# Mutating a nanobody against a Deferribacter DUF493 protein

The target was a DUF493 domain-containing protein from Deferribacter.

Target sequence: MNINIDEVIEFPTLYTFKIIGINTEIFKNKVILLFQNKKNKNLKFNLSKSNKYLSVTVEVEVINKDELFEIYKKIKNIQGVTYFL

Starting nanobody and first reference, numbered sequentially: QVQLQESGGGLVQPGGSLRLSCAASGDFSGINAVGWYRQAPGHQRELVAVKISRILSDYTESVKGRFTISRDNARKMVYLQMNSLKPEDTAVYYCNAVLIPDGYEGFLIDDYWGQGTQVTVSS

Predicted starting complex, target first:
């Protein structure tokens, strides 16, 4: 896994993740679990036009670089994830 | 609609460097991820580098430490700096952008590709 953090960010910061995967309860629940213990504003769900994909948008307070990197690593490993930002 | 145009390819000796450019035009609002892929003859198109966010990039293992993806949103440009080039880097390189706009009846995934630019690494 070769994920690198390229820019300087001042922490703590509010950070918005966008995670897209297959529209299954397994994928949805794994995303919910990932953020259950985080200070977040909300999780917003949207379906693709075909209903095949689920989009999850979540705003989270991230306290440092290590936490941000950890979250992205966990997102990348979610079964059914297609895109994440 | 977004249109992508690559430039900067060419013939270079092993160990040399090239900088690929990708110019975006059209409705570029909502571009969420940009990347570079490559395809050598007889091979499938493979990921080279992706810029997932302003702070996060990922690379295929064979180019890690040699290639750098960067992005200039004001100029609508994506770049790939390729250093220490090897013959196995010879391929057509494609710029890619993925947009995830919210549509009237749900979100869409819009996947845009350039036409490609040839990179040839040969002595």

All structures and binding outcomes here were predicted by computation, and none was measured.

## Design 1: L108E

Leu108, in the binder's CDR3, rested against Lys49 in a target loop. With glutamate there, predicted binding was about the same, and the reference stood. Glu108 kept the packing and added a salt bridge, whose benefit may have been offset by the cost of shedding water.

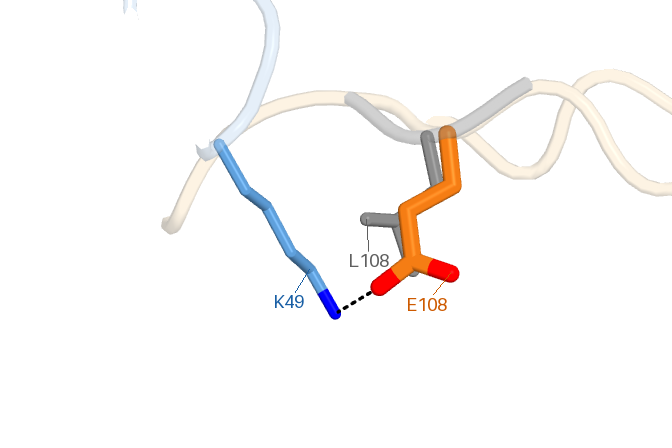
L108E beside target Lys49, with the old side chain gray, the new one orange and target residues blue. These views use one predicted model apiece and draw its polar contacts as dashes; the text goes by what most predictions agree on, which may be fewer bonds.

## Design 2: E105G

CDR3's Glu105 only grazed target Ser48 and Lys49. Removing its side chain made no clear difference to predicted binding, so the reference stayed. Gly105 still brushed Lys49, and the glutamate had probably contributed little.

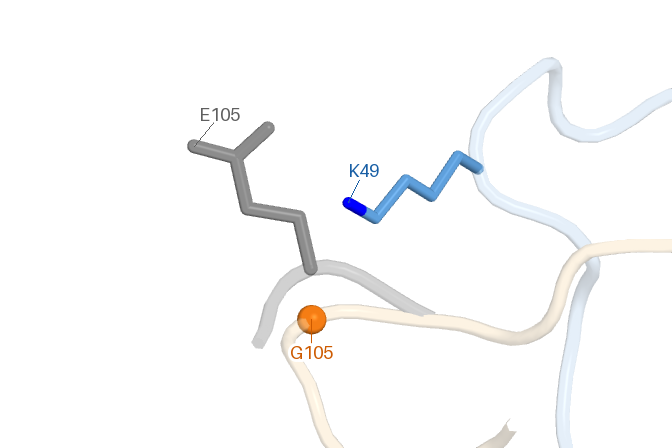
E105G near target Lys49.

## Design 3: I100Y/F107N

Both CDR3 residues packed against target Ile20. Phe107 also touched Asn46, Leu47, Ser48 and the Tyr53–Ser55 strand, with backbone hydrogen bonds to target Leu47 and Lys49. The design was predicted to bind worse and was dropped. It had no reliable pose. Losing the phenyl ring was a plausible cause, though Tyr100 could have shared the blame.

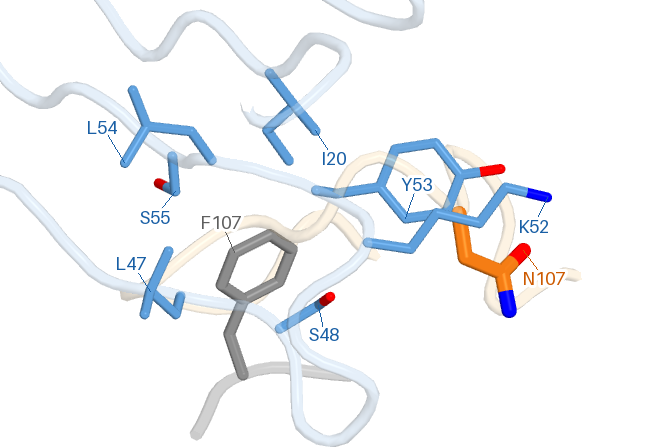
F107N overlaid on the earlier pose, among target Ile20, Leu47, Ser48 and Lys52–Ser55.

## Design 4: D102E/D111E

In CDR3, Asp102 hydrogen-bonded to target Asn46, while Asp111 had no lasting contact. Lengthened to glutamates, they gave a design that was predicted to bind better and became the reference. Glu102 formed a salt bridge with target Lys18, Glu111 hydrogen-bonded to Tyr83, and binder Leu56 gained packing against Phe84. The extra methylene groups probably brought new partners within reach, but neither mutation could be credited alone.

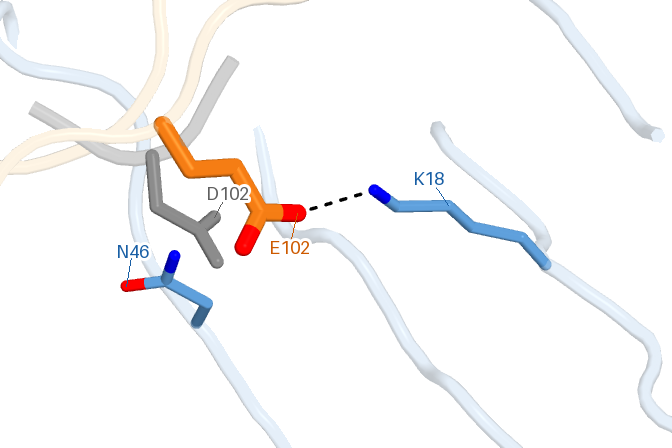
D102E with target Lys18 and Asn46.

## Design 5: G106A/F107D

CDR3's Gly106 skimmed target Asn46–Lys49, beside Phe107 and its broad contact patch around Ile20. This pair was predicted to bind far worse and was discarded. No dependable pose emerged. A carboxylate probably suited the phenyl ring's site poorly, and alanine may also have restricted the loop.

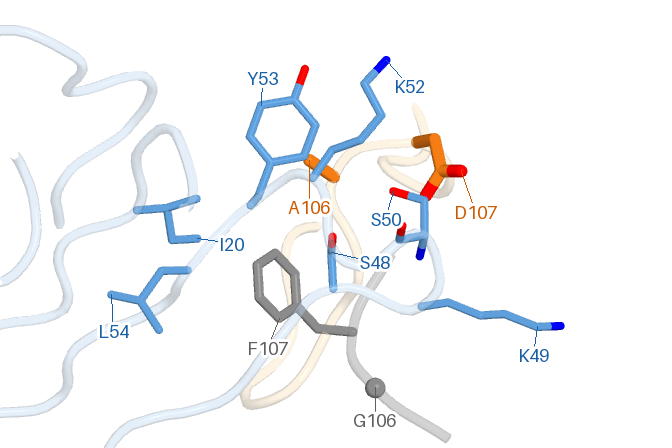
G106A/F107D overlaid on the earlier pose, near target Ile20, Ser48–Ser50 and Lys52–Leu54.

## Design 6: R54E

Arg54 in CDR2 packed against target Glu7 and formed a salt bridge with it. Reversing the charge left predicted binding roughly unchanged, and the reference was retained. Glu54 put two negative charges close together, so the contacts did not explain this tolerance.

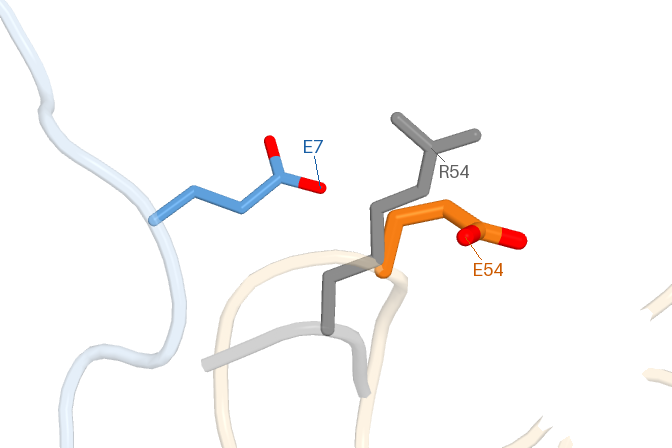
R54E next to target Glu7.

## Design 7: E111L

The binder's Glu111 hydrogen-bonded to Tyr83, on the target's last strand. The leucine variant was predicted to bind far worse and was set aside. It could not be placed with confidence. Leucine has neither charge nor a hydrogen-bonding side chain, and either loss might have mattered.

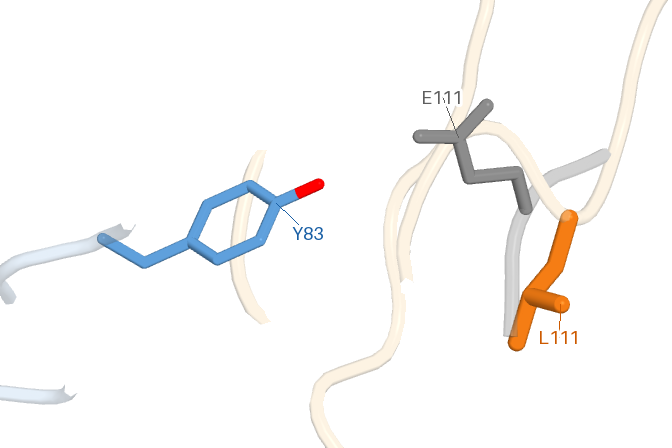
E111L overlaid on the earlier pose, beside target Tyr83.

## Design 8: S57Q

In this reference, CDR2's Ser57 lay loosely against target Met1, Asn2 and Asn4. Glutamine was predicted to bind worse, so serine remained. Gln57 only brushed Asn2, Ile3, Asn4 and Asp6, although binder Asp58 gained a hydrogen bond to the Asn2 backbone. The longer side chain may have fitted awkwardly along this strand.

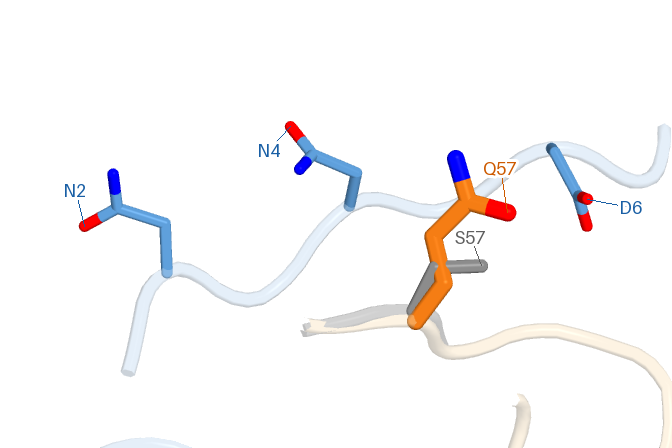
S57Q alongside target Asn2, Asn4 and Asp6.

## Design 9: L108E

Binder Leu108 still packed against target Lys49, now in a reference carrying D102E/D111E. This time the glutamate variant was predicted to bind better, and it became the reference. Glu108 again added a salt bridge to the packing. Binder Ile55 gained contact with target Glu7, while Leu56 lost Phe84. Charge pairing probably helped, but the same bridge formed in Design 1, so its value apparently depended on the rest of the loop.

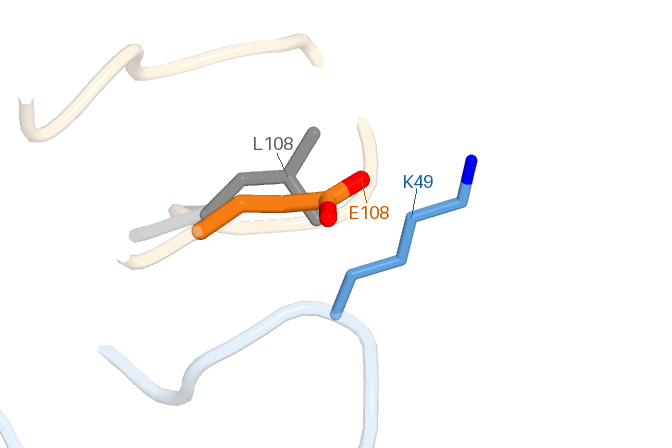
L108E with target Lys49.

## Design 10: F107Y

Binder Phe107 sat among target Ile20, Asn46–Ser48 and Tyr53–Ser55. Adding one hydroxyl gave a design predicted to bind far worse, and it was rejected. No trustworthy pose was found, suggesting that the site had little tolerance for a longer, more polar ring.

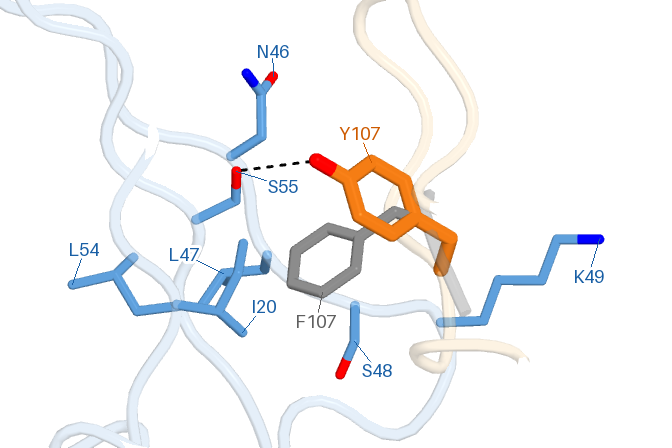
F107Y amid target Ile20, Asn46–Lys49, Leu54 and Ser55.

## Design 11: G106D/E111Q

In CDR3, Gly106 lightly touched target Leu47–Lys49, and Glu111 both packed against and hydrogen-bonded to Tyr83. The double mutant was predicted to bind far worse and went no further. Asp106 packed against Lys49, Gln111 kept the hydrogen bond without the packing, and binder Ile55 traded target Glu7 for Ile5. The loop may have needed glycine's flexibility, glutamate's charge, or both.

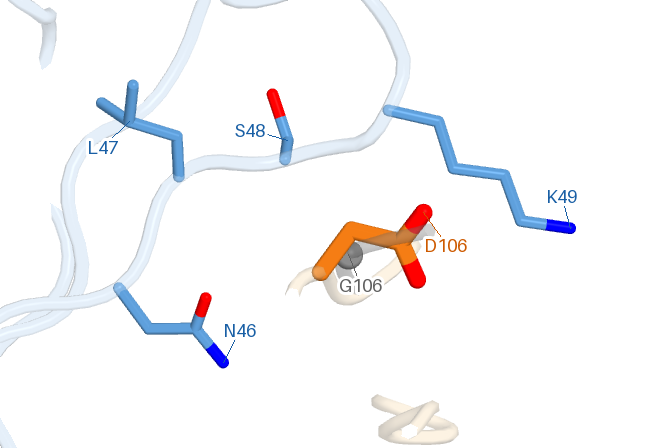
G106D near target Asn46–Lys49.

## Design 12: A33I

Ala33 in CDR1 scarcely reached Leu85, the target's last residue. With isoleucine, the nanobody was predicted to bind better and took over as the reference. Ile33 packed against both Tyr83 and Leu85, although binder Ile55 lost its contact with target Glu7. The larger nonpolar side chain probably filled space that alanine had left over this hydrophobic strand.

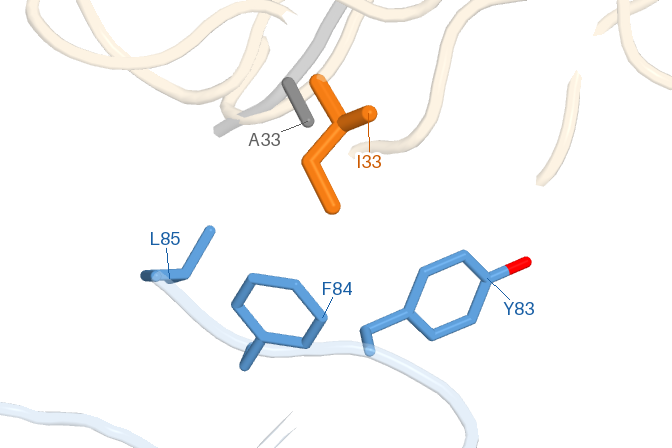
A33I facing target Tyr83, Phe84 and Leu85.

## Design 13: I52R/P101A

CDR2's Ile52 packed against target Phe84 and Leu85, whereas CDR3's Pro101 had no consistent contact. Together the mutations were predicted to improve binding, giving a new reference.

Arg52 kept both contacts, presumably through its long aliphatic stem, and Ala101 stayed clear of the target. Binder Leu47, Ser57 and Asp58 gained contacts with target Met1, Asp6 and Ile3, respectively. Binder Asn32 lost Leu85, and Asp58 lost its salt bridge to target Lys76. A better fit along the target's N-terminus may have been responsible, through either mutation.

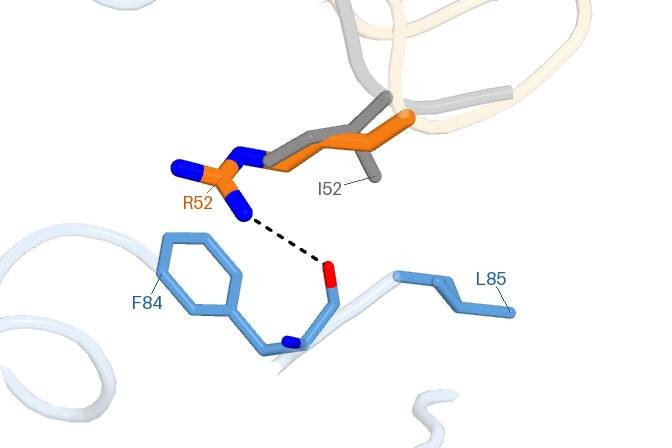
I52R against target Phe84 and Leu85.

## Design 14: Y59V

Tyr59 in CDR2 shared a backbone hydrogen bond with target Asn2. Valine was predicted to bind about equally well, and the reference was kept. Val59 had no stable contact, but binder Asp58 regained its salt bridge to target Lys76, perhaps compensating.

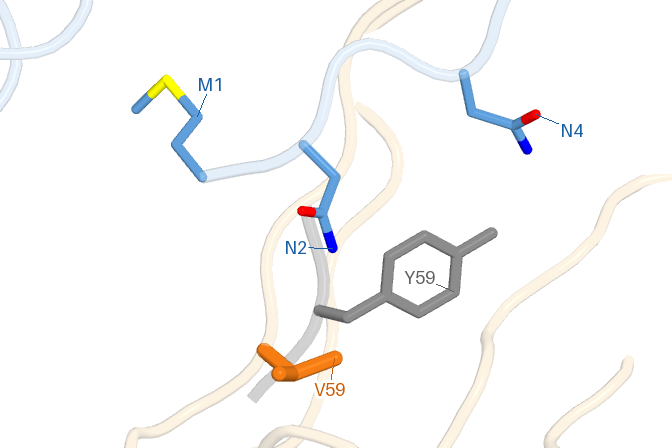
Y59V near target Met1, Asn2 and Asn4.

## Design 15: F107Y

In the reference carrying A33I and I52R/P101A, binder Phe107 held its usual contacts around target Ile20. Tyrosine was predicted to bind worse and was not adopted. Here it preserved every contact and added a hydrogen bond to the backbone of target Leu54. That bond may not have repaid the cost of burying a hydroxyl.

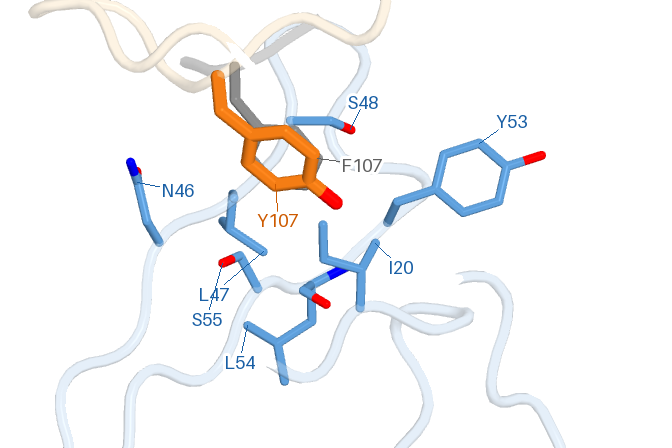
F107Y among target Ile20, Asn46–Ser48 and Tyr53–Ser55.

## Design 16: R52V

Binder Arg52 spanned target Phe84 and Leu85. Shortening it to valine weakened predicted binding, so arginine stayed. Val52 touched only Leu85, apparently too short to cover both as isoleucine and arginine had. Binder Leu47 and Tyr59 also lost their hold on the target's N-terminus, although Asp58 regained target Lys76 and Ile100 reached Leu85.

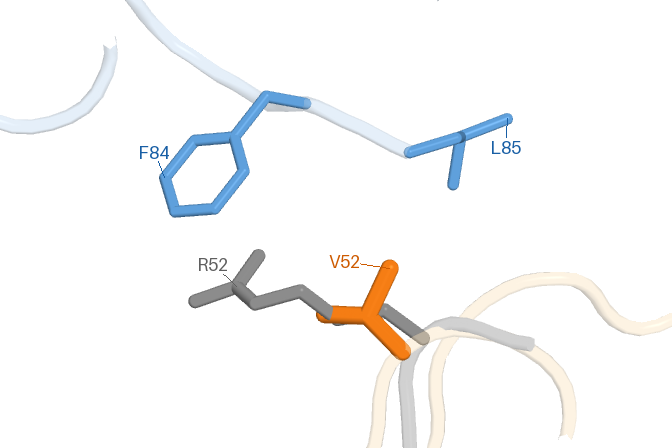
R52V beside target Phe84 and Leu85.

## Design 17: D58A

CDR2's Asp58 packed against target Met1 and Ile3. The alanine design was predicted to bind worse and was left behind. Ala58 retained only Met1, while binder Asn32 recovered target Leu85. Losing Ile3, and any chance of pairing with nearby Lys76, probably outweighed that gain.

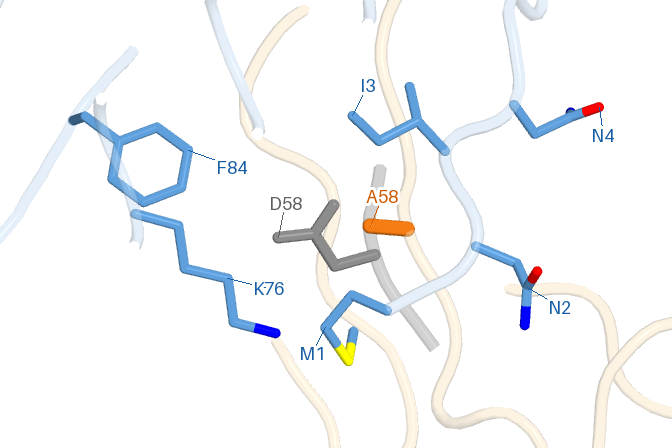
D58A with target Met1–Asn4, Lys76 and Phe84.

## Design 18: I33K/S57F

Binder Ile33 packed against target Tyr83, and Ser57 hydrogen-bonded to Asp6 and, backbone to backbone, to Asn4. The combination was predicted to bind far worse, leaving the reference in place.

Lys33 merely grazed Tyr83 and Leu85, and Phe57 replaced the hydrogen bonds with packing. Binder Leu47, Asp58 and Tyr59 lost contacts with the target's first three residues, though Asn32 regained Leu85. Bulk at 57 may have disrupted strand pairing, and charge at 33 may have suited the hydrophobic surface poorly; the effects could not be separated.

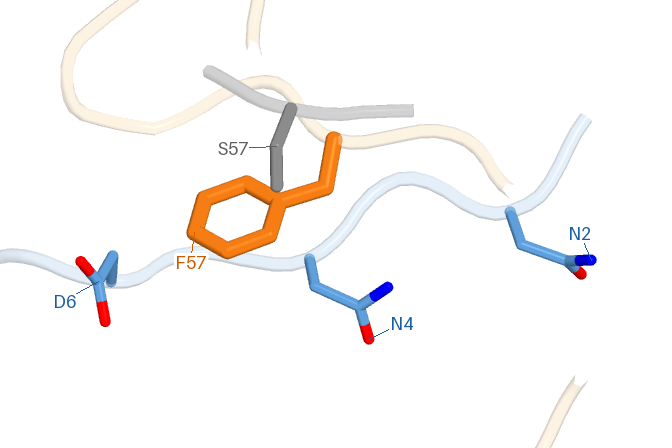
S57F alongside target Asn2, Asn4 and Asp6.

## Design 19: F107G

Binder Phe107 covered the patch around target Ile20 and made backbone hydrogen bonds to target Leu47 and Lys49. Without its side chain, the design was predicted to bind far worse and was abandoned. Gly107 lost both bonds and only skimmed Ile20, Ser48, Tyr53 and Ser55, while binder Glu102 lost its hydrogen bond to Asn46. Binder Ile100, Gly106 and Glu108 found new contacts, but these apparently could not replace the ring.

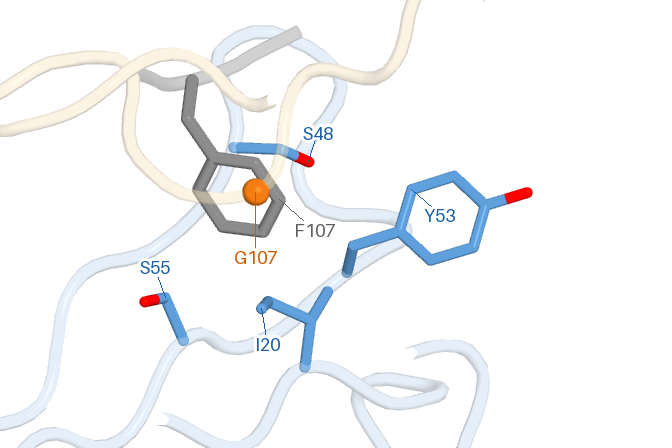
F107G with the old binder overlaid on the new pose, near target Ile20, Ser48, Tyr53 and Ser55.

## The final design

Design 13 was the best overall, carrying A33I/I52R/P101A/D102E/L108E/D111E. It was predicted to bind far better than the starting nanobody, with a confidently modelled interface.

Final sequence: QVQLQESGGGLVQPGGSLRLSCAASGDFSGINIVGWYRQAPGHQRELVAVKRSRILSDYTESVKGRFTISRDNARKMVYLQMNSLKPEDTAVYYCNAVLIAEGYEGFEIDEYWGQGTQVTVSS

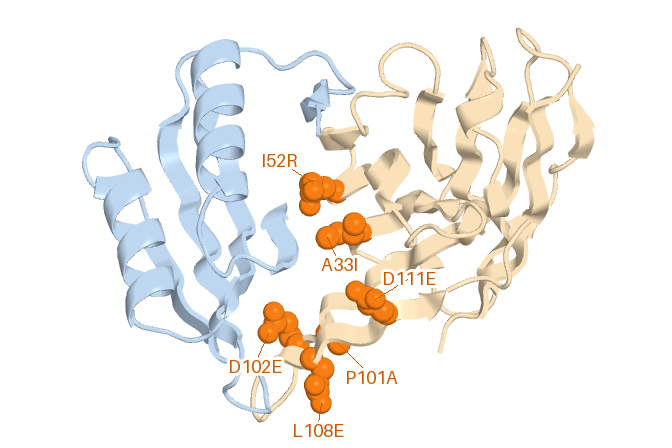
The final complex, with the target pale blue, the binder pale orange and side chains that differ from the start as orange spheres.

## What this target wanted from a binder

The predictions favored phenylalanine at binder position 107, filling the site around target Ile20. Every design that replaced it fared worse, even with tyrosine. Neighboring Gly106 seemed safest left alone, although it was never changed by itself.

Along target Tyr83–Leu85, they favored nonpolar packing: isoleucine at binder position 33, and a side chain at 52 long enough to reach Phe84. Along the target's N-terminus, they favored a small serine at binder position 57 and aspartate at 58, with CDR2 hydrogen-bonding to the target's backbone. Bulk at 57 and shortening at 52 or 58 were changes to avoid.

In CDR3, the predictions favored glutamates at 102, 108 and 111, facing target Lys18, Lys49 and Tyr83. The first and last were introduced together, the gain at 108 depended on the background, and leucine at 111 was very costly. Binder positions 54, 59 and 105 each tolerated the one mutation tried. An added salt bridge or hydrogen bond did not by itself ensure better predicted binding.